# Substitutions in a minibinder against phosphoglycerate mutase

The target is a bacterial 2,3-diphosphoglycerate-dependent phosphoglycerate mutase.

Target sequence: MLLYIIRHGETDWNNIGRLQGSADIPLNENGRQLARITGEALREVPFDLVITSPLQRARETGELVTAPSGKYFGRMIPVLEDDRLREIDWGSWEGLGCRAENFAIPDENFNLFYTDALKYEGSPDGDSVAEVCERTGGFLRELIHKPDYQDKTILISTHGCAMRAMLNPLYADPLDFWQGHVPYNCTVNVVKAENGKARLVSADKIYYDASLCVDNYKAVKPQE

Starting binder sequence: SEEEEFEKRLEAAKKELKEIVKDLRKKLEEIKKGVSKEKIQEFMKALKKAKRRILEIERELGDALYEAVEKAKRKIKKIVREVMALAKQQ

Backbone model:
């Protein structure tokens, strides 16, 4: 089983530095363009299935990224949704400014999300990172044990925190949750799963010029 | 059998999830009778404990419980929003 795991394309909330979890914000035009560029680069990958977060930015990314492969191999690629792939739910902090210039989050310990993510407990009505790790880990464990999918190549379209949470057990250092940065929009990670075991075989690849997107990690992370 | 023991644990966990929600709803009803900082703090302590316990249950029983956990979480989020709204009216 080969899994191509992608973070959704750019949205306007990515550009203006707002916490984006449960809000169903669409891709912007640049986000669609990055997804199309990524799809062309992957057109010779024989995708059998797309599984996405139910949020439209992730679903549309999954559709755009696999469309060139579908055309190249002359087939329709089914698209499924799974709630376990949704982003961390910010709860009452949804949409609040998270950059230095617009910071509006009413929790002095919010920086834990970037500096020690596994200790981030969230807003009263939101998710902790540990909760995201549990549901994305459950998704991955269930998927890699499906008998009918063992020879499949699958695109998984999800979000920045959800991607890091799902991949966390596969990293050499799981305590470094972010691995040095929030994944760029349309960042691709490749996982190979055999005999109920998964391993990361390609990490954090983009198929476009990085100047075309915003580095969310540098925008909010303290320098020290 | 191991299957029978797992099913017993699963049913006990579903019952515990319902009791967690019930206990938090009971605290919301006490807050509705008269808002105070003490009642809000007591609710927030109970909420933190509930979230930790739900995570433990989810880790132990995995995907078999996913829908029940999500249902409990949705109900708890609604209760929290009501508590926060009452707290802001003060």
């Amino acid at each position: 089983m080969l899994l191509y795991i992608i973070r959704h394309g750019e949205t306007d909330w990515n550009n203006i530095g707002r916490l984006q979890g449960s809000a169903d914000i669409p891709l912007n035009e640049n986000g669609r363009q990055l997804a199309r560029i990524t799809g062309e680069a992957l057109r010779e990958v024989p995708f059998d299935l797309v599984i996405t977060s139910p949020l439209q930015r992730a679903r549309e990314t999954g559709e755009l990224v696999t469309a060139p492969s579908g055309k190249y191999f002359g087939r329709m690629i089914p698209v499924l949704e799974d709630d376990r792939l949704r982003e961390i739910d910010w709860g009452s902090w949804e949409g609040l400014g998270c950059r230095a210039e617009n910071f509006a989050i009413p929790d002095e310990n919010f920086n834990l999300f970037y500096t020690d993510a596994l200790k981030y407990e969230g807003s009263p009505d939101g998710d902790s990172v540990a909760e995201v790790c549990e549901r994305t880990g459950g998704f991955l464990r269930e998927l890699i044990h499906k008998p009918d999918y063992q020879d499949k190549t699958i695109l998984i379209s999800t979000h920045g925190c959800a991607m890091r949470a799902m991949l966390n057990p596969l990293y050499a250092d799981p305590l470094d949750f972010w691995q040095g940065h929030v994944p760029y929009n349309c960042t691709v990670n490749v996982v190979k799963a055999e005999n109920g075991k998964a391993r990361l075989v390609s990490a954090d690849k983009i198929y476009y010029d990085a100047s075309l997107c915003v580095d969310n990690y540098k925008a909010v992370k303290p320098q020290e | 059998s191991e299957e029978e023991e797992f099913e017993k644990r699963l049913e006990a966990a579903k019952k515990e999830l319902k009791e967690i929600v019930k206990d938090l709803r009971k605290k919301l009803e006490e807050i509705k009778k008269g808002v105070s900082k003490e009642k809000i703090q007591e609710f927030m302590k109970a909420l933190k404990k509930a979230k930790r316990r739900i995570l433990e249950i989810e880790r132990e029983l995995g995907d078999a419980l996913y829908e029940a956990v999500e249902k409990a979480k949705r109900k708890i989020k609604k209760i929290v929003r009501e508590v926060m709204a009452l707290a802001k009216q003060q």

All structures and binding outcomes described here are computed predictions, and none has been measured.

## Helix 2 against the target's P124 loop and E134

The first mutant, with the starting design as the reference, is L47F, at a helix 2 leucine that rests on the target's loop residue P124. It scores far below the reference. No reliable binding pose emerges, perhaps because the aromatic ring is too bulky for the space beside the proline.

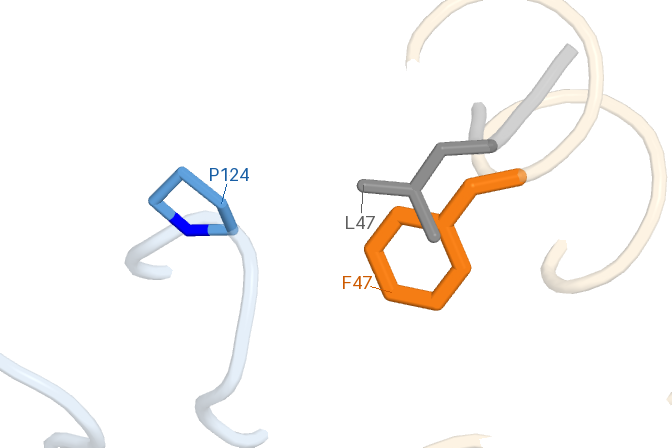
L47F beside target P124, with the old side chain in gray, the new one in orange and the target in blue. These views use one predicted model apiece and draw its polar contacts as dashes; some don't hold up in repeat predictions, and the text doesn't count them.

K51Y replaces a lysine that hydrogen-bonds to the target backbone at S123, P124 and G126. The modelled interface deteriorates sharply, leaving the binder's placement uncertain. A lysine ammonium group can donate to several carbonyls at once, which a tyrosine hydroxyl probably cannot reproduce.

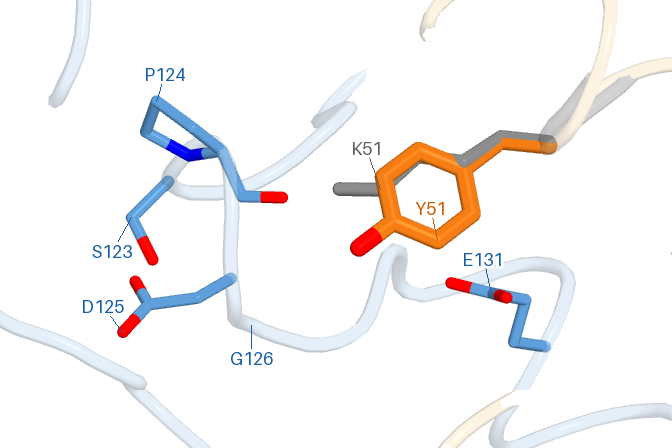
K51Y laid onto the reference pose, with target S123, P124, D125, G126 and E131.

Further along helix 2, R59M changes an arginine that lies against the target's helical E134 and forms a salt bridge with it. This is predicted to weaken binding greatly, and no convincing complex forms. Methionine is also long and flexible, so the missing positive charge is a plausible cause.

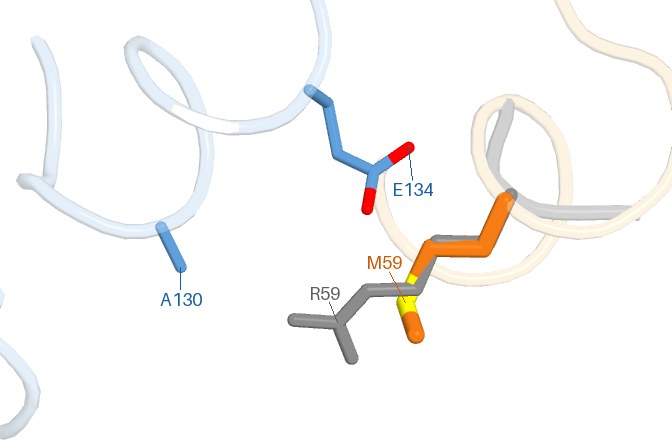
R59M superimposed on the reference pose, near target A130 and E134.

R59K exchanges the same partner of target E134 for lysine. The mutant scores level with the reference, which is retained. Lysine still leans on E134 but makes no salt bridge, suggesting that a positive or polar side chain matters more here than that particular ion pair.

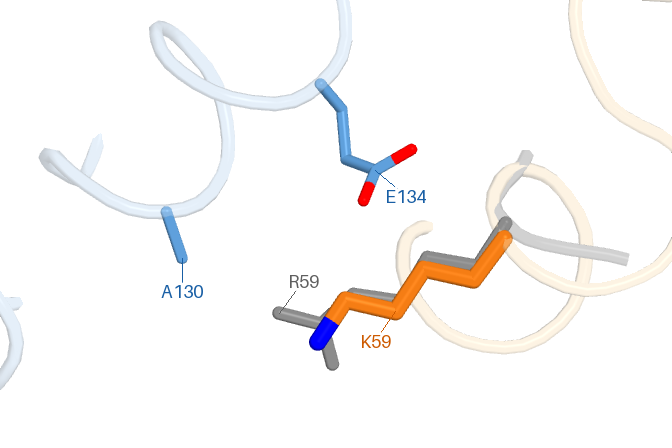
R59K with target A130 and E134.

## Helix 3 contacts and the helix 2 surface

On helix 3, K77N shortens a lysine that pairs with target D89 and lies against D125. The result falls far below the reference, with no dependable pose. Asparagine presumably lacks both the reach and the charge to engage these loop aspartates.

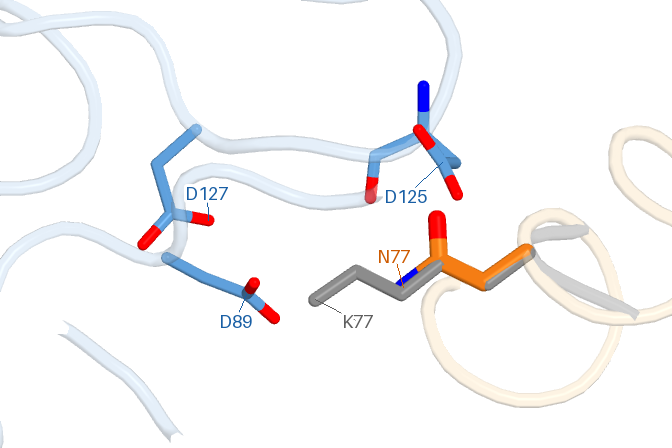
K77N laid onto the reference pose, with target D89, D125 and D127.

D63N turns an aspartate into its amide where the binder touches target G138, close to the acidic E142. The modelled interface improves, and this mutant becomes the reference. N63 stays against G138 and now hydrogen-bonds to its backbone. The gain likely comes from relieving repulsion with E142 and adding a donor, with almost no change in shape.

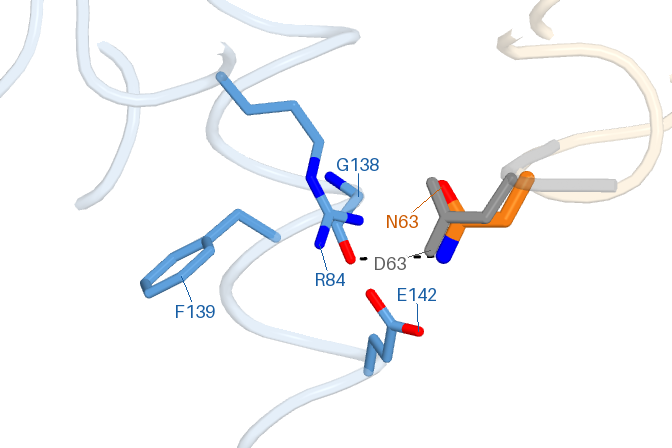
D63N with target R84, G138, F139 and E142.

Q41E puts a charge on a helix 2 position that has no consistent contact with the target. It scores above the reference and is carried forward with D63N. The glutamate makes no lasting contact either, so the contacts do not explain the gain.

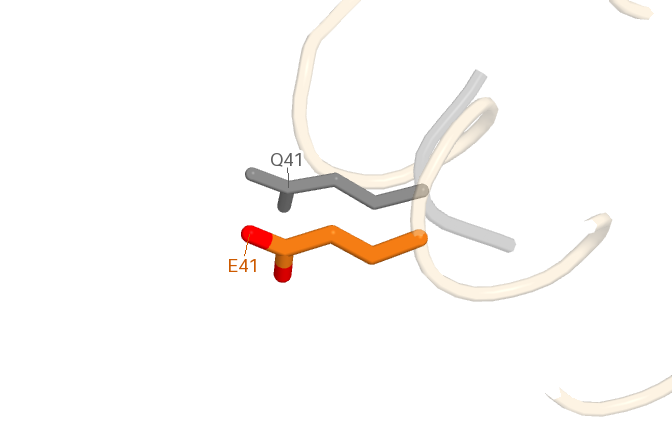
Q41E, with no target residue near enough to be drawn.

## Helix 3 against the target's P124 and D125

M84K replaces a methionine that sits against target P124 in the current reference. Predicted binding weakens severely, and the binder has no well-defined position. The proline ring probably favors a nonpolar neighbor, and a charge here may be costly to strip of water.

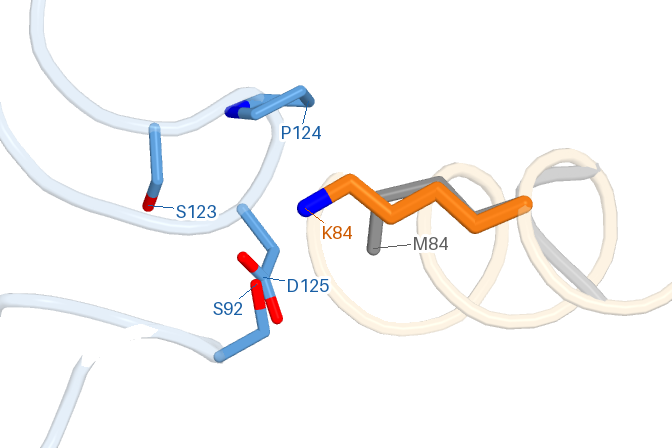
M84K superimposed on the reference pose, with target S92, S123, P124 and D125.

One helical turn back, V80L enlarges a valine nestled against target P124 and D125. This mutant scores far below the reference. Leucine touches the same residues, but the distant salt bridge from binder R59 to target E134 disappears. The extra bulk may shift the way the whole binder sits.

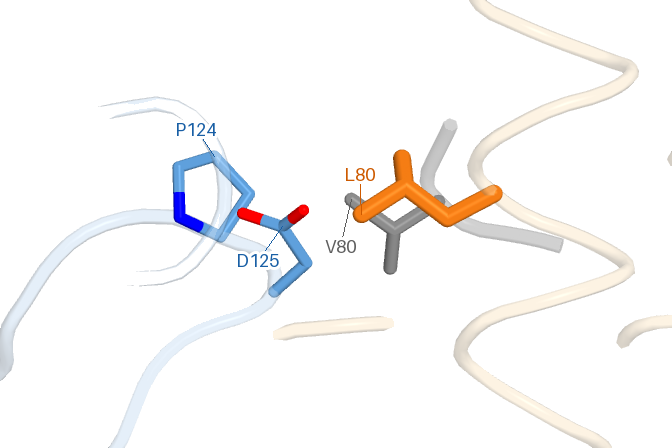
V80L with target P124 and D125.

R81K keeps the charge of an arginine that forms a salt bridge with target D125. The modelled interface deteriorates. Lysine finds no stable partner, which suggests that the longer reach and broad guanidinium group of arginine are needed to meet the aspartate.

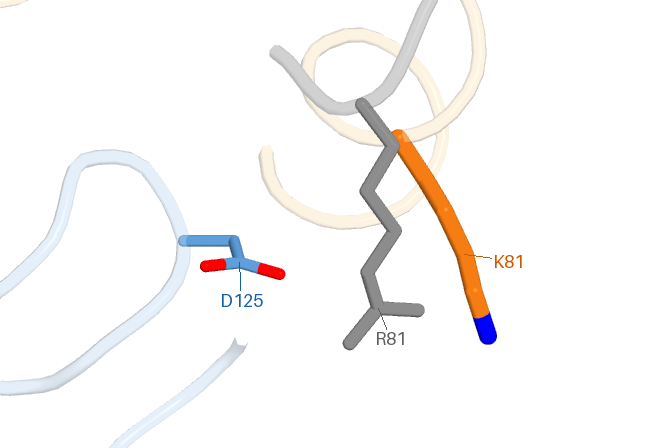
R81K with target D125.

With R81E, that same partner of target D125 has its charge reversed. The predicted loss of binding is large, and no credible pose remains. This is worse than the lysine result, plausibly because repulsion between carboxylates adds to the loss of the salt bridge.

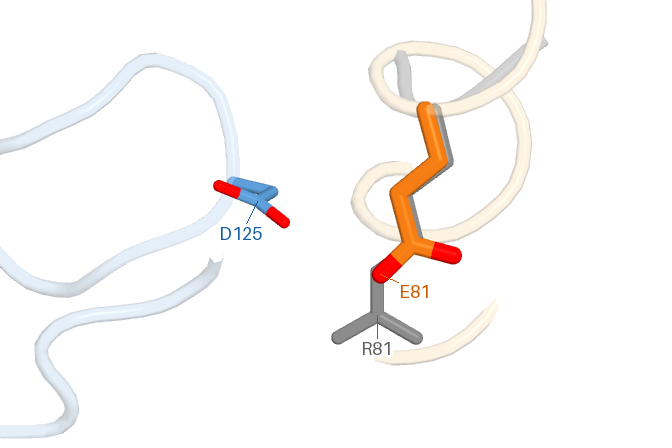
R81E laid onto the reference pose, with target D125.

K77H returns to the lysine that bridges to target D89 and rests on D125. It scores far below the reference, and the complex cannot be placed reliably. Histidine, like asparagine, is shorter and largely neutral, so both results point to a need for a long, positive side chain.

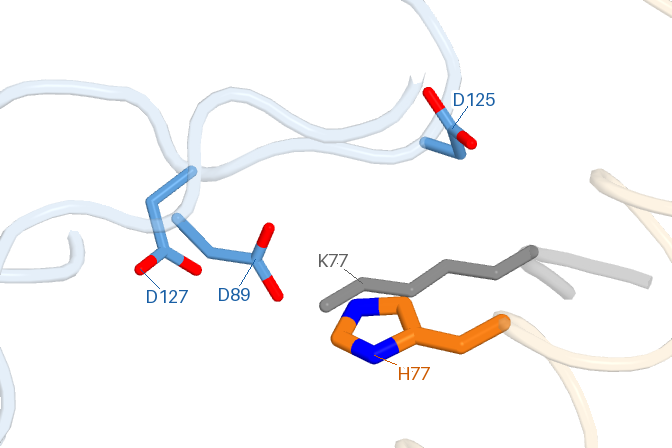
K77H with target D89, D125 and D127.

## The middle of helix 2

K51T puts a small polar residue in place of the lysine bonded to the target backbone at S123, P124 and G126. The modelled interface deteriorates drastically, with no settled binding mode. Threonine is probably too short to reach the loop. Taken with tyrosine, it suggests that a hydroxyl on either a small or a large side chain is a poor stand-in for the ammonium group.

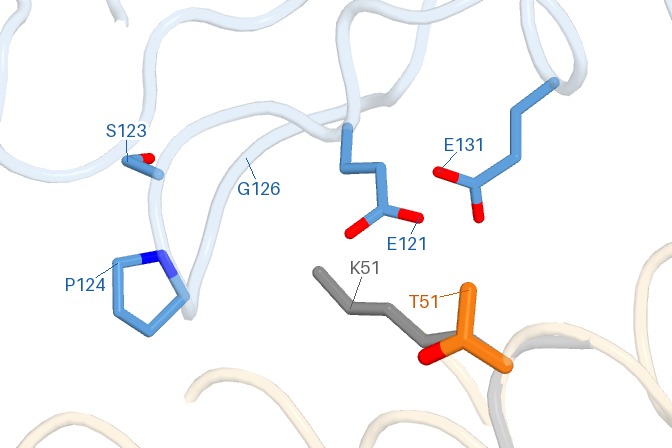
K51T superimposed on the reference pose, with target E121, S123, P124, G126 and E131.

L55R alters a leucine lying across A130, E131 and E134 of a target helix. It is predicted to weaken binding greatly and yields no trustworthy pose. Although the surroundings are acidic, leucine likely covers the alanine and the nonpolar stems of the glutamates, where a long, charged group may fit poorly.

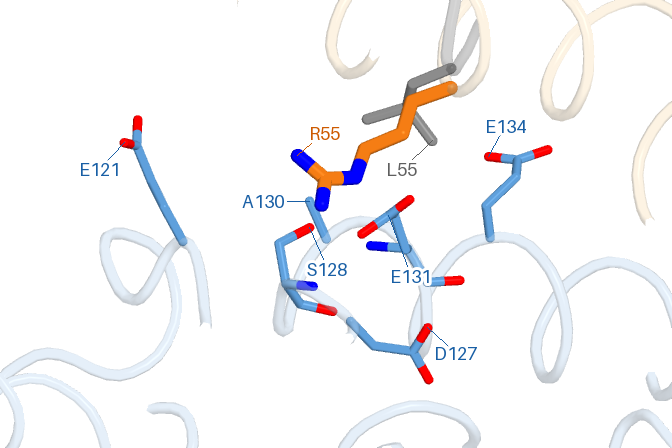
L55R laid onto the reference pose, with target E121, D127, S128, A130, E131 and E134.

E58S trims a binder glutamate that lies against target E134. The mutant scores above the reference and takes its place, keeping Q41E and D63N. Serine only grazes E134, and binder L55 and R59 lose their contacts with that residue, including the salt bridge. Removing an acid from beside another acid seems to outweigh those losses, in keeping with the dispensable salt bridge seen with R59K.

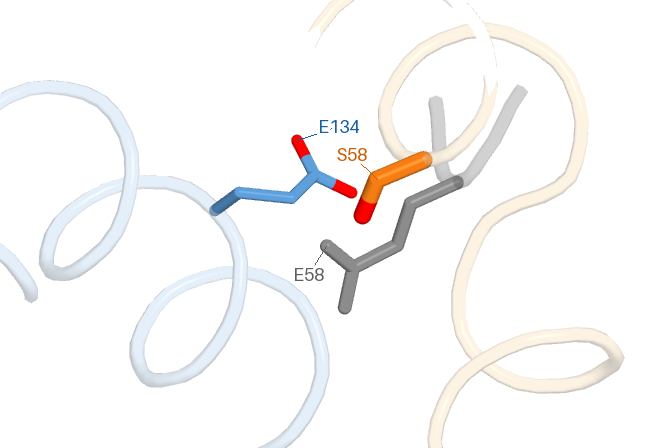
E58S with target E134.

## Packing on the target's P124 and R84

L47V places a smaller side chain at the leucine that rests on target P124. Predicted binding is essentially unchanged, so the reference keeps its leucine. Valine scarcely reaches the proline and binder K51 loses its hydrogen bond to the P124 backbone, but binder M44 now contacts P124 and may compensate. The position appears to tolerate a little less bulk much better than the added bulk of phenylalanine.

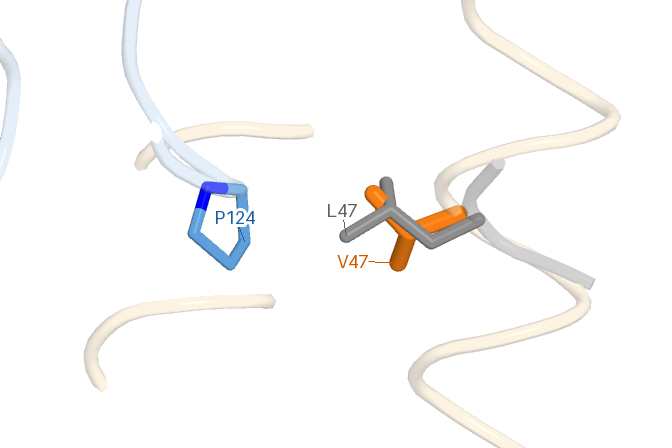
L47V with target P124.

On helix 3, Y66W replaces a tyrosine that hydrogen-bonds to target D83 and R86 and lies against R84 and R135. The modelled interface deteriorates. Tryptophan touches D83, R84 and R135, and binder L55 and R59 regain contact with E134, but the tyrosine's hydrogen bonds are gone. More packing apparently does not make up for the phenolic hydroxyl.

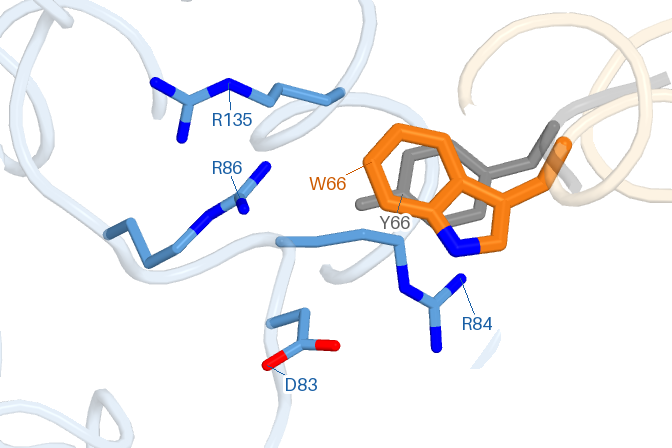
Y66W with target D83, R84, R86 and R135.

## The interface as a whole

The best design in the series is Q41E+E58S+D63N, which scores far above the starting design and has a confidently predicted interface.

Final binder sequence: SEEEEFEKRLEAAKKELKEIVKDLRKKLEEIKKGVSKEKIEEFMKALKKAKRRILEISRELGNALYEAVEKAKRKIKKIVREVMALAKQQ

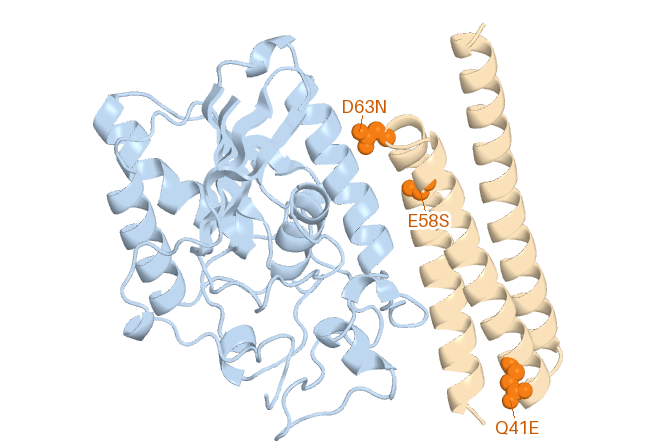
The final complex, with the target in pale blue, the binder in pale orange and the side chains of Q41E+E58S+D63N as orange spheres.

The predictions favor long, positive side chains facing this target's acidic loops. On the binder, that means lysine at 51 for the backbone of S123, P124 and G126, lysine at 77 for D89, and arginine at 81 for D125. In the final model, binder K48 and R52 also pair with target E121, binder K73 with D127 and E131, and binder E70 with R86, although no mutant tests these positions.

Among the charges, the models prefer nonpolar residues of fitting size: leucine or valine at binder position 47, valine at 80 and methionine at 84 around target P124, and leucine at 55 against A130 and E131. Tyrosine is favored at 66, where it combines packing with hydrogen bonds. Small, neutral polar residues do better than acids at 58 and 63, near target E134 and E142. Position 59 accepts arginine or lysine but not methionine, and glutamate is preferred to glutamine at 41 for no evident structural reason.

The predictions argue against extra bulk at 47 or 80, replacing the lysines at 51 or 77 with neutral residues, and setting binder acids against target acids at 58, 63 or 81. They also disfavor positive charge at the packing positions 55 and 84, despite the acidic surface around them.